Client: The target here is an HTH araC/xylS-type domain-containing protein from Leptolyngbyaceae, and the sequence may be only one domain of it. The binder is an 80-residue miniprotein. These are the two starting sequences.

Target sequence: MQSSLNHIHEALDADLKLADLAAIAGLSPFHLSHQFKQAMGVALYQYVLQQRVERAKQLLQQTNHAIVEIALLCGFNSHSHLSKQFRQATGTTPSAYRAIVQ

Starting binder sequence: SPLPSKATLVELFARIQQAPPEERSPLVDQFVDAVQEIADARGQDDDDDLDALIDAFVDAASAGSDEAPRLFDEILARLA

Predicted starting complex, target first:
């Protein structure tokens, strides 16, 4: 479990596949998904999205990168993907968040 | 703050068209935020075709492409 968490944090901008994370943990994909939810209280894909949003918050505060660039740096598929997930997680838009934190 | 409307989108697009290239990105970001807020309020947050139009618009509008007005019109038409 901890090795999979370490890999998630080191590779947020990469395509994180359940099979790769399972191989790192020495588990089948089914067993990793079950054990991850059991240990963490949230599904693996939801955890990855939460970590990506937290990284986007940091970049919105620390840089003047365009939202599309932040999306790619954090492992989101597109500008619209980041903006939608960011609003769902935080209740505000990336531009409004940046205006508050800078 | 008040919810954006289709009139908000028209004004933002006009500002994008008048902006020099270096000033477009924050206006395009505001436009996308407004579209997604309108779509969410209307129950269109799971509309993959709208998402594709938005992403194409981001590329076209940022580049000053002649495709941006057409994509803008398609986005407005897609919003319920």
């Amino acid at each position: 479990m901890q090795s999979s968490l370490n890999h998630i944090h080191e590779a947020l901008d990469a395509d994180l596949k359940l099979a790769d994370l399972a191989a790192i943990a020495g588990l089948s994909p089914f067993h990793l998904s079950h054990q991850f939810k059991q240990a963490m209280g949230v599904a693996l894909y939801q955890y990855v999205l939460q970590q990506r949003v937290e990284r986007a918050k940091q970049l919105l505060q620390q840089t003047n990168h365009a939202i599309v660039e932040i999306a790619l740096l954090c492992g989101f598929n597109s500008h619209s993907h980041l903006s939608k997930q960011f609003r769902q997680a935080t209740g505000t838009t990336p531009s409004a968040y940046r205006a508050i934190v800078q | 703050s008040p919810l954006p409307s289709k009139a908000t989108l028209v004004e933002l697009f006009a500002r994008i068209q008048q902006a020099p290239p270096e000033e477009r990105s924050p206006l395009v970001d505001q436009f996308v935020d407004a579209v997604q807020e309108i779509a969410d309020a209307r129950g269109q947050d799971d509309d993959d075709d709208l998402d594709a139009l938005i992403d194409a618009f981001v590329d076209a509008a940022s580049a000053g492409s002649d495709e941006a007005p057409r994509l803008f019109d398609e986005i407005l038409a897609r919003l319920a």

Which part of the target does the binder cover, and how does it hold on?

Consultant: Every structure and every outcome we discuss comes from a structure prediction model, not from a laboratory measurement. Domains of this family typically bind DNA and regulate transcription. The site combines helix residues, including the target's Ile67, Val68, Glu69, His79, Ser80, Ser83, Lys84 and Arg87, with loop residues such as Ser78 and Thr93, and Ser95 lies close by. It is a mixed surface: some greasy patches, many small hydroxyls and two strong positive charges.

The binder meets it mostly with acidic residues. On its second helix, Asp29 packs against the target's Ile67 and hydrogen-bonds to His79, Val32 packs on His79, Asp33 hydrogen-bonds to Thr93 and Ser95, and Asp40 forms a salt bridge with Arg87. In the loop that follows, the backbone of Asp45 hydrogen-bonds to Lys84. On the third helix, Asp51 forms a salt bridge with Lys84, Asp55 hydrogen-bonds to Ser78 and Ser80, and Val58 packs on His79. This starting design is the first reference.

Client: Take the loop and the third helix together: aspartate 45 to asparagine, with valine 58 to isoleucine. What happens?

Consultant: The design ranks lower than the reference, so neither mutation is kept. In the reference, Asp45 reaches the target's Lys84 through its backbone, and Val58 rests against His79. For the double mutant, the model gives no placement reliable enough to read new contacts from. Asparagine removes a negative charge near a lysine, which may cost something, but the pair cannot tell us which mutation matters.

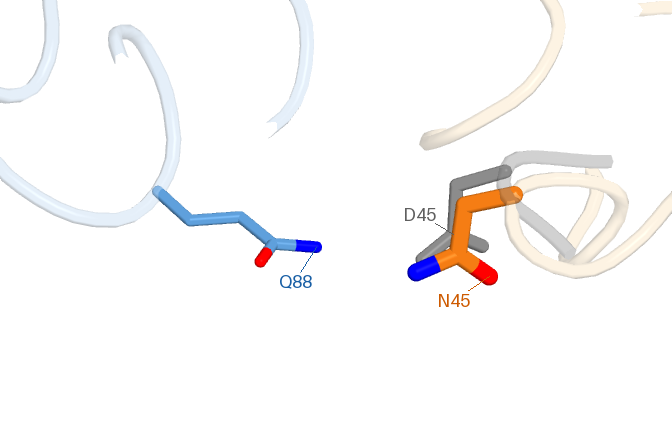
Close-up of the binder's aspartate 45 to asparagine near the target's Gln88, with the old side chain in gray, the new one in orange and the target residue in blue. Here and below, any dashes link polar atoms that lie close in one sampled model; the text goes by what most predictions agree on, which may be fewer bonds.

Client: The next design changes two third-helix positions: aspartate 51 to glutamate, which keeps the charge, and valine 58 to leucine. How does it compare?

Consultant: Predicted binding is weaker, and the reference stands. Asp51 has a salt bridge with the target's Lys84 to preserve, and Val58 has its packing on His79. Glutamate could in principle pair with the same lysine, yet the predicted complex is too uncertain to show whether it does. Both new side chains are larger than the old ones, so a tight fit is one possible reason; the share owed to each stays unknown.

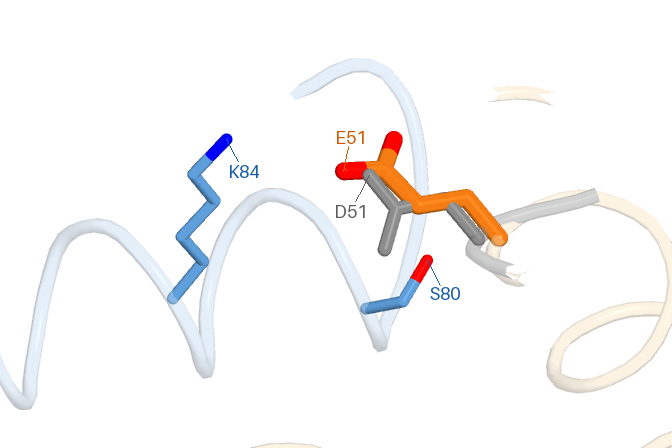
Close-up of the binder's aspartate 51 to glutamate, with the target's Ser80 and Lys84.

Client: Now serine 5 to threonine, in a loop, together with glutamine 36 to isoleucine on the second helix. Glutamine 36 sits loosely near the target's Ser80, Ser83, Lys84 and Arg87. Does swapping a polar side chain for a greasy one pay off?

Consultant: By a wide margin, this design ranks higher, and it becomes the new reference with both mutations. Ile36 now packs on the target's Lys84, where Gln36 made only loose contact. Elsewhere, Asp33 gains a hydrogen bond to the backbone of Ser95, while Asp29 loses its hydrogen bond to His79. Residue 5 has no steady contact with the target before or after. A likely reading is that isoleucine covers the long aliphatic part of the lysine better than glutamine does, though the two mutations are not tested separately.

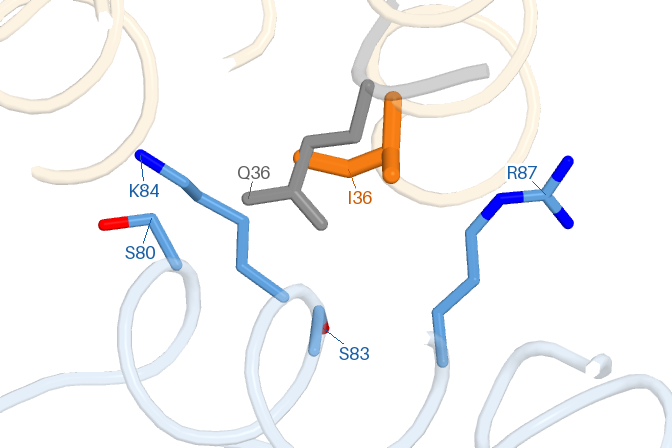
Close-up of the binder's glutamine 36 to isoleucine, surrounded by the target's Ser80, Ser83, Lys84 and Arg87.

Client: With Thr5 and Ile36 in place, consider aspartate 29 to alanine on the second helix and aspartate 47 to serine in the loop. Asp29 packs on the target's Ile67, and Asp47 has no steady contact. What is the result?

Consultant: The pair is predicted to be very harmful, so the reference is unchanged. Ala29 keeps only faint contact with the target's Ile67, His79 and Ser95, and Ser47 comes no more than loosely near Lys84. The third helix suffers as well: Asp51 no longer packs on Ser80, nor Val58 on Val68. Alanine is probably too short to replace what Asp29 does, although the serine at 47 may contribute.

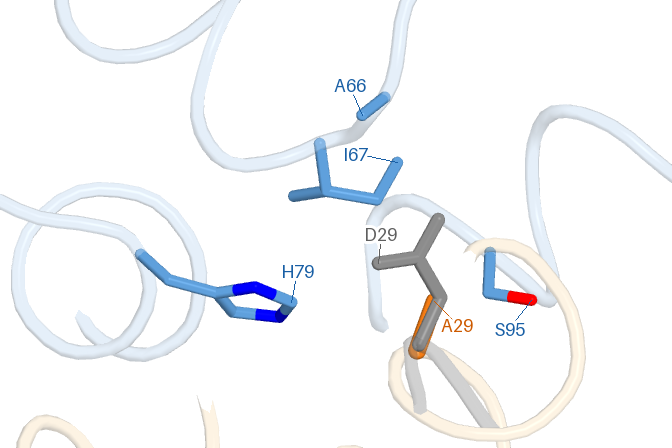
Close-up of the binder's aspartate 29 to alanine, with the target's Ala66, Ile67, His79 and Ser95.

Client: Two acids change in the next design: aspartate 33 to asparagine and aspartate 55 to glutamate. One mutation drops a charge and the other lengthens the side chain. Where does it rank?

Consultant: Far below the reference, which stays. Asp33 hydrogen-bonds to the target's Thr93 and Ser95, including the backbone of Ser95, and packs on both. Asp55 hydrogen-bonds to Ser78 and to both the side chain and backbone of Ser80. No trustworthy arrangement emerges for the mutant, so we cannot say which of these bonds survive. The loss of charge at 33 and the extra length at 55 are both plausible causes.

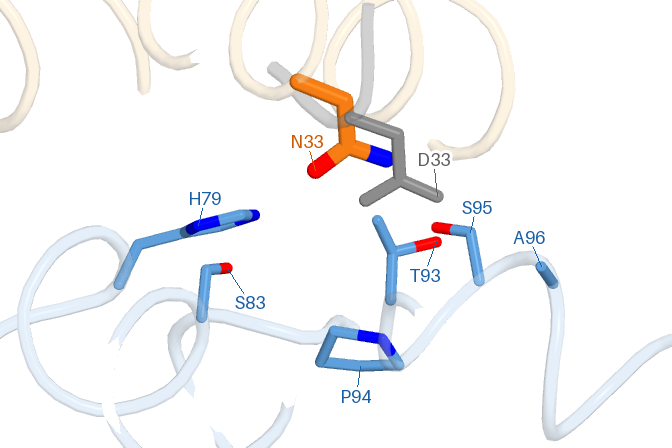
Close-up of the binder's aspartate 33 to asparagine, among the target's His79, Ser83, Thr93, Pro94, Ser95 and Ala96.

Client: What about histidine at two places at once, aspartate 33 to histidine and valine 58 to histidine?

Consultant: Predicted binding is much weaker, and neither histidine is carried forward. The reference uses Asp33 for its hydrogen bonds to the target's Thr93 and Ser95, and Val58 for packing on Val68 and His79. With both replaced, the model no longer commits to a way of docking. Histidine is bulkier than either original and is polar where Val58 is greasy, which may suit the site poorly.

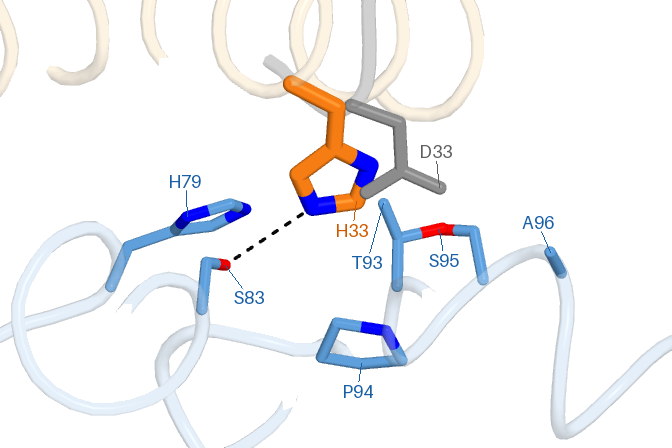
Close-up of the binder's aspartate 33 to histidine, with the target's His79, Ser83, Thr93, Pro94, Ser95 and Ala96.

Client: The second helix again: aspartate 29 to lysine and aspartate 33 to leucine. One acid becomes a base and the other becomes greasy. Is that tolerated?

Consultant: It is not; the design ranks far lower and the reference holds. Asp29 packs on the target's Ile67, while Asp33 serves the Thr93 and Ser95 pair. Leucine cannot make side-chain hydrogen bonds, so those at 33 are presumably lost, but the predicted pose is too unsure to confirm it. Lysine's part in the drop cannot be separated out.

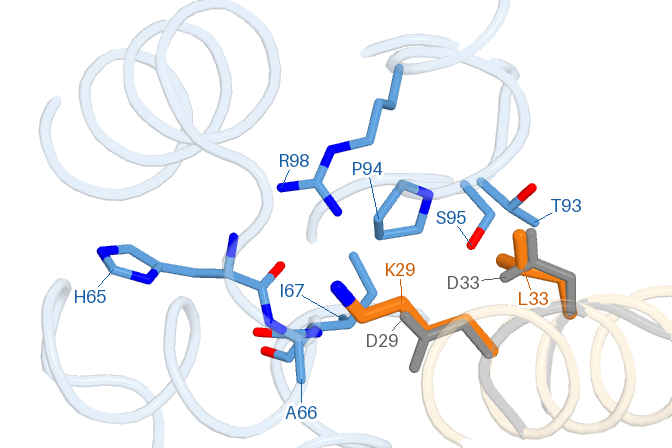
Close-up of the binder's aspartate 29 to lysine and aspartate 33 to leucine, laid onto the earlier design's pose, with the target's His65, Ala66, Ile67, Thr93, Pro94, Ser95 and Arg98.

Client: Next, aspartate 45 to proline in the loop, with serine 62 to arginine on the third helix. Ser62 has no steady contact with the target. What do they do together?

Consultant: The pair is predicted to be helpful, a plain gain, and the reference now carries Pro45 and Arg62 along with Thr5 and Ile36. Arg62 packs on the target's Val68 and forms a salt bridge with Glu69, a new anchor at a position that had none. Pro45 keeps the backbone hydrogen bond to Lys84, which does not depend on the aspartate side chain. The opposite charges of Arg62 and Glu69 offer the simplest explanation, but proline's own effect is not isolated.

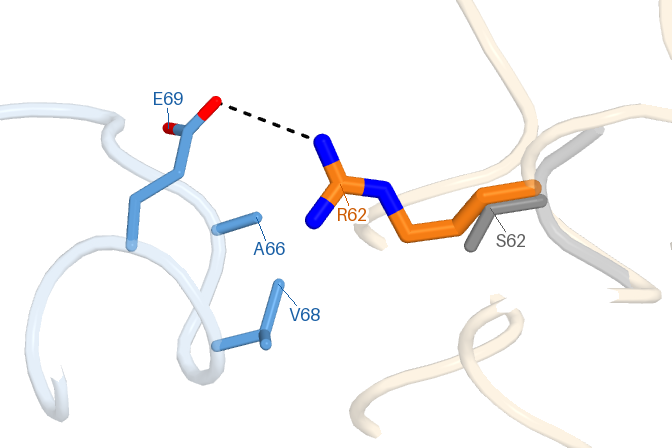
Close-up of the binder's serine 62 to arginine, with the target's Ala66, Val68 and Glu69.

Client: Against that updated reference, try aspartate 33 to isoleucine and aspartate 46 to phenylalanine. Asp46 only skims the target's Lys84. How does this design fare?

Consultant: It ranks far lower, and the reference does not move. Asp33 still holds the target's Thr93 and Ser95 in the reference, and isoleucine has no polar group to do that. The prediction for the mutant is too vague for a contact-by-contact comparison. Phenylalanine at 46 also puts a large greasy group in the loop, so the blame may be shared.

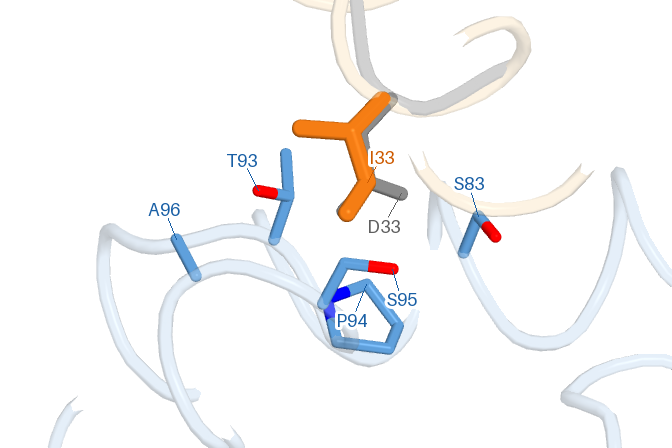
Close-up of the binder's aspartate 33 to isoleucine, laid onto the earlier design's pose, with the target's Ser83, Thr93, Pro94, Ser95 and Ala96.

Client: Consider glutamine 30 to glutamate and isoleucine 36 to methionine, both on the second helix. Gln30 is only loosely near the target's Ser95, and Ile36 now packs on Ser83. Does either mutation shift the ranking?

Consultant: Together they are predicted to be harmless: the ranking is essentially level, and the reference is kept as it is. Met36 packs on the target's Ser80, Ser83 and Lys84, a wider footprint than Ile36 has, and Asp55 adds packing on Ser78. Against that, Asp33 loses its contacts with Ser95's backbone and its packing there, Glu37 stops packing on Thr93, and Glu30 has no steady contact. Gains and losses may roughly cancel; both residues tried at 36 here are greasy.

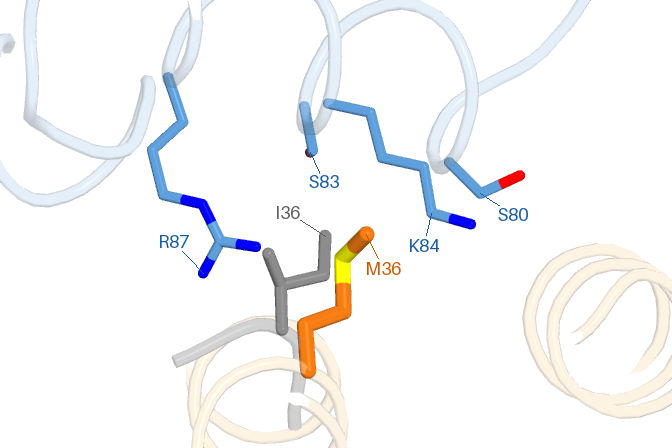
Close-up of the binder's isoleucine 36 to methionine, with the target's Ser80, Ser83, Lys84 and Arg87.

Client: Now both third-helix acids become amides: aspartate 51 to glutamine and aspartate 55 to glutamine. Is polarity without charge enough?

Consultant: Apparently not, since predicted binding is much weaker and the reference remains. Asp51 packs on the target's Ser80 and Lys84 and has a salt bridge with the lysine, which an uncharged glutamine cannot form. Asp55 hydrogen-bonds to Ser78 and Ser80. Glutamine is also longer than aspartate at both places, and no dependable pose shows what it does there.

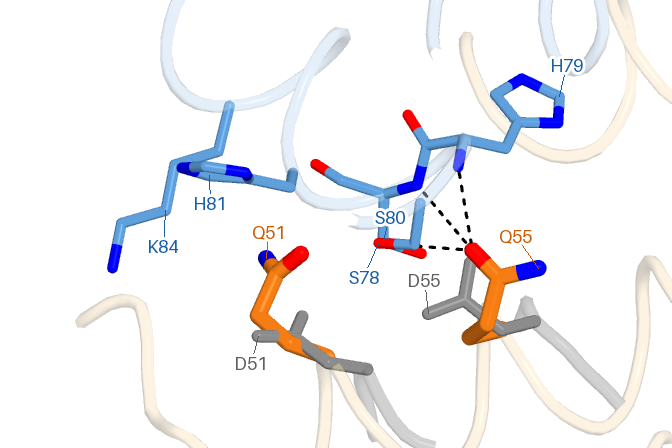
Close-up of the binder's aspartate 51 to glutamine and aspartate 55 to glutamine, with the target's Ser78, His79, Ser80, His81 and Lys84.

Client: Aspartate 29 to leucine might add grease beside the target's Ile67. It comes with aspartate 46 to tryptophan in the loop. Does that work?

Consultant: The design is predicted to be much worse, so both mutations are dropped. In the current reference, Asp29 does more than pack on the target's Ile67: its side chain also hydrogen-bonds to that residue's backbone. Leucine cannot supply that bond, which probably matters. The large tryptophan at 46 is a second suspect, and the uncertain prediction does not choose between them.

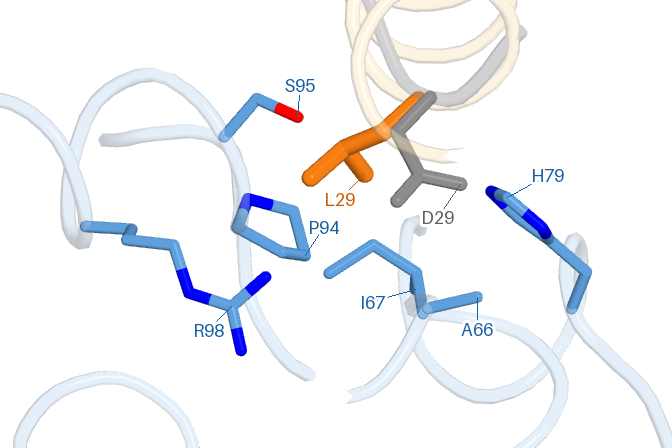
Close-up of the binder's aspartate 29 to leucine, laid onto the earlier design's pose, with the target's Ala66, Ile67, His79, Pro94, Ser95 and Arg98.

Client: Neighbors next: valine 32 to glutamine and aspartate 33 to asparagine. What do the predictions say?

Consultant: They place this design far below the reference, which stays. Val32 packs on the target's His79, and Asp33 bonds to Thr93 and Ser95. Glutamine is polar where valine is greasy, and asparagine lacks aspartate's charge; either change could hurt. The mutant's docking is unresolved, so its contacts offer no tie-breaker.

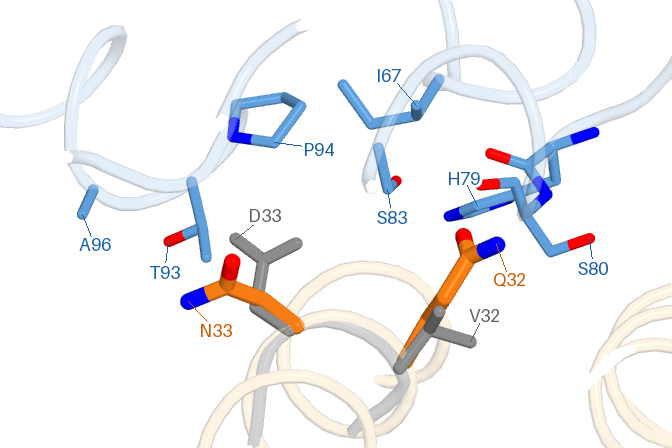
Close-up of the binder's valine 32 to glutamine and aspartate 33 to asparagine, laid onto the earlier design's pose, with the target's Ile67, His79, Ser80, Ser83, Thr93, Pro94 and Ala96.

Client: Aspartate 33 to tyrosine brings an aromatic ring that still has a hydroxyl. It is paired with aspartate 51 to serine. Better or worse?

Consultant: Much worse in predicted binding, with no change of reference. Serine at 51 is uncharged, so the salt bridge with the target's Lys84 cannot persist. At 33, tyrosine is far larger than aspartate and carries no acid for Thr93 and Ser95. No settled pose is available to weigh one loss against the other.

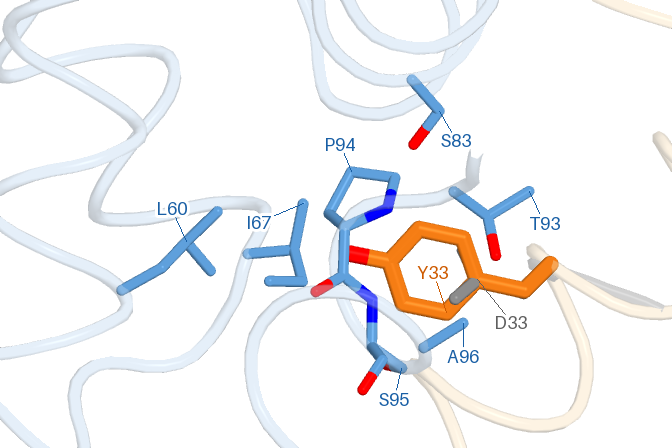
Close-up of the binder's aspartate 33 to tyrosine, laid onto the earlier design's pose, with the target's Leu60, Ile67, Ser83, Thr93, Pro94, Ser95 and Ala96.

Client: Proline 45 to alanine, with aspartate 55 to asparagine, looks like a gentle pair. Is it?

Consultant: No, the pair is predicted to be very harmful, and Pro45 and Asp55 stay in the reference. The puzzle is that the contacts look largely intact. Ala45 keeps the backbone hydrogen bond to the target's Lys84, and Asn55 keeps its bonds to Ser78 and Ser80. Ile36 moves its packing from Ser83 to Lys84, Glu37 gains a salt bridge with Arg87, and Asp51 stops packing on Ser80. These contacts do not explain so large a drop.

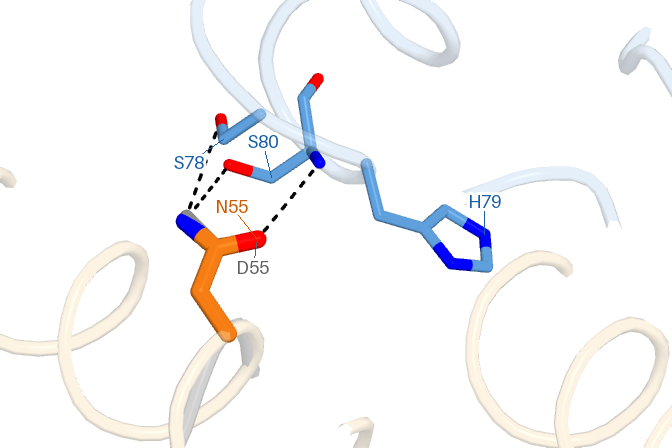
Close-up of the binder's aspartate 55 to asparagine, with the target's Ser78, His79 and Ser80.

Client: Return to tyrosine at 33, this time with isoleucine 36 to leucine. Does a different partner change the picture?

Consultant: The design still ranks far lower, and the reference is retained. Here the model does show contacts. Tyr33 packs on the target's His79, Ser83, Thr93 and Pro94, but the hydrogen bonds to Thr93 and Ser95 are gone. Leu36 packs on Lys84 instead of Ser83. The whole binder shifts, and Asp29's bond to the backbone of Ile67, Glu37's packing on Thr93 and Asp40's salt bridge with Arg87 all disappear. Tyrosine's bulk may push the helix out of place, though leucine changes at the same time.

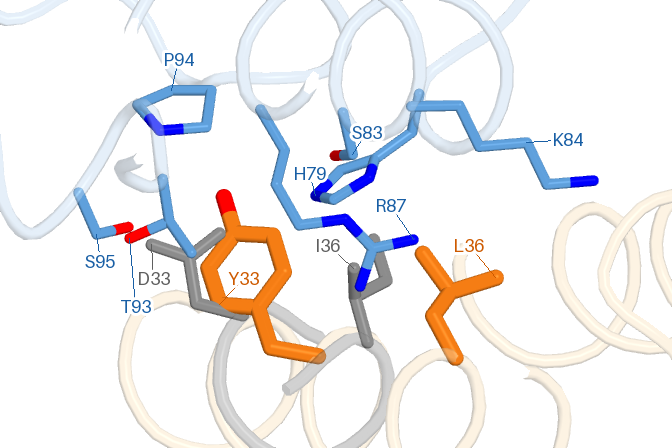
Close-up of the binder's aspartate 33 to tyrosine and isoleucine 36 to leucine, with the target's His79, Ser83, Lys84, Arg87, Thr93, Pro94 and Ser95.

Client: What follows from aspartate 40 to tryptophan, at the far end of the second helix, with aspartate 55 to histidine?

Consultant: A much lower ranking follows, and neither mutation is adopted. Asp40 forms a salt bridge with the target's Arg87, which neutral tryptophan cannot replace. Asp55 is the hydrogen-bonding partner of Ser78 and Ser80, and histidine is bulkier. The predicted arrangement is not firm enough to show how either newcomer sits.

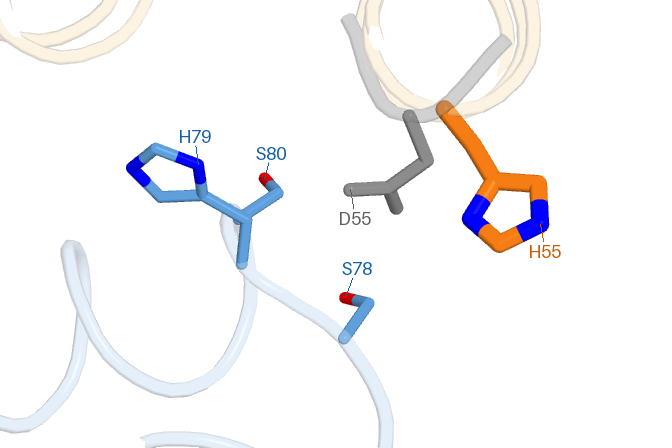
Close-up of the binder's aspartate 55 to histidine, with the target's Ser78, His79 and Ser80.

Client: Then isoleucine 36 to leucine, with aspartate 55 to glutamate. Both are conservative on paper. Are they in practice?

Consultant: The predictions say otherwise: binding is much weaker, and the reference is untouched. Ile36 packs on the target's Ser83, and Asp55 bonds to Ser78 and Ser80. Glutamate keeps the charge but is longer, so charge alone may not satisfy position 55. Leucine's effect remains tangled with it, and the mutant has no reliable pose.

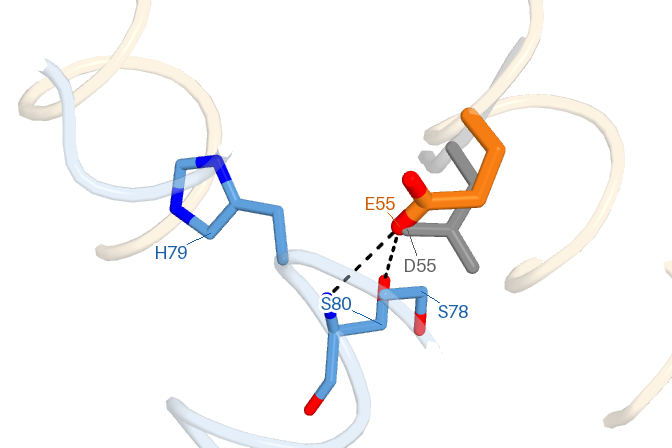
Close-up of the binder's aspartate 55 to glutamate, with the target's Ser78, His79 and Ser80.

Client: And smaller residues at both ends: aspartate 40 to threonine, with aspartate 55 to serine?

Consultant: This design also ranks far below the reference, so that reference stands. Threonine has no charge for the target's Arg87, and serine is shorter than aspartate and uncharged opposite Ser78 and Ser80. Either loss could weaken the interface; without a confident pose, the split between them is unknown.

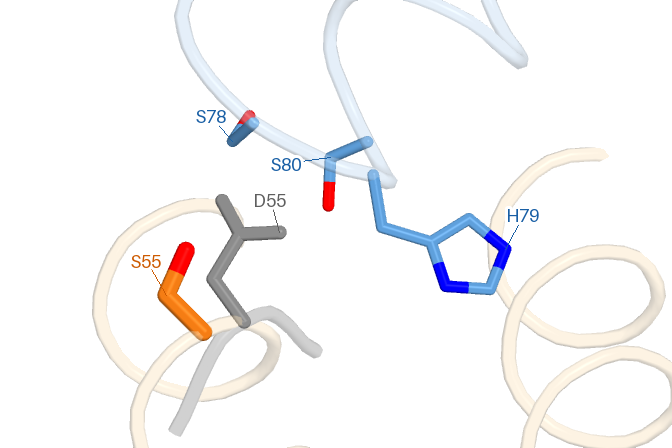
Close-up of the binder's aspartate 55 to serine, with the target's Ser78, His79 and Ser80.

Client: Which design is best overall, and how does it differ from the start?

Consultant: The best is the reference carrying serine 5 to threonine, glutamine 36 to isoleucine, aspartate 45 to proline and serine 62 to arginine. It ranks far higher than the starting design, and its interface is predicted with confidence. Whether it truly binds is unknown.

Final binder sequence: SPLPTKATLVELFARIQQAPPEERSPLVDQFVDAVIEIADARGQPDDDDLDALIDAFVDAARAGSDEAPRLFDEILARLA

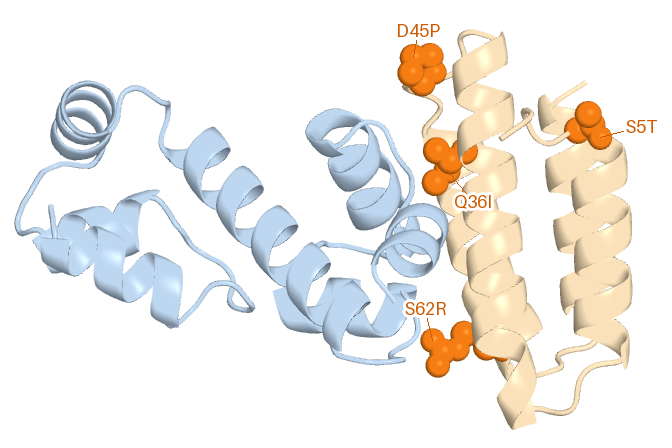
The whole final complex, with the target in pale blue, the binder in pale orange and the side chains that differ from the start as orange spheres.

Client: What does this target want from a binder?

Consultant: The predictions favor a row of short acids, kept where they are. Asp33 serves the target's Thr93 and Ser95, and Asp55 serves Ser78 and Ser80; every design that replaces either one ranks far lower. Asp29 works at Ile67, Asp40 pairs with Arg87, and Asp51 pairs with Lys84. Glutamate at 51 or 55 appears only in weaker designs, so a negative charge by itself does not seem to be enough. All these mutations come in pairs, however, so the cost of each alone is uncertain.

Between the acids, the predictions favor modest greasy side chains. Val32 and Val58 lie against His79, and every design that changes them ranks lower, again with a partner mutation. At 36, isoleucine comes in with a large gain over glutamine, and methionine looks equivalent; leucine appears only beside changes to Asp33 or Asp55, so its own merit is unclear. At 62, arginine is favored for reaching Val68 and Glu69, although it arrives together with Pro45. Position 45 touches Lys84 through its backbone, and proline is compatible with that.

What the predictions advise against is trading the interface acids for neutral, greasy, aromatic or basic residues, or assuming that a close chemical relative will do the same job. Preserved contacts are not a guarantee either, as the asparagine at 55 shows. Better prospects lie where a side chain makes little use of the target, as 36 and 62 did at the start.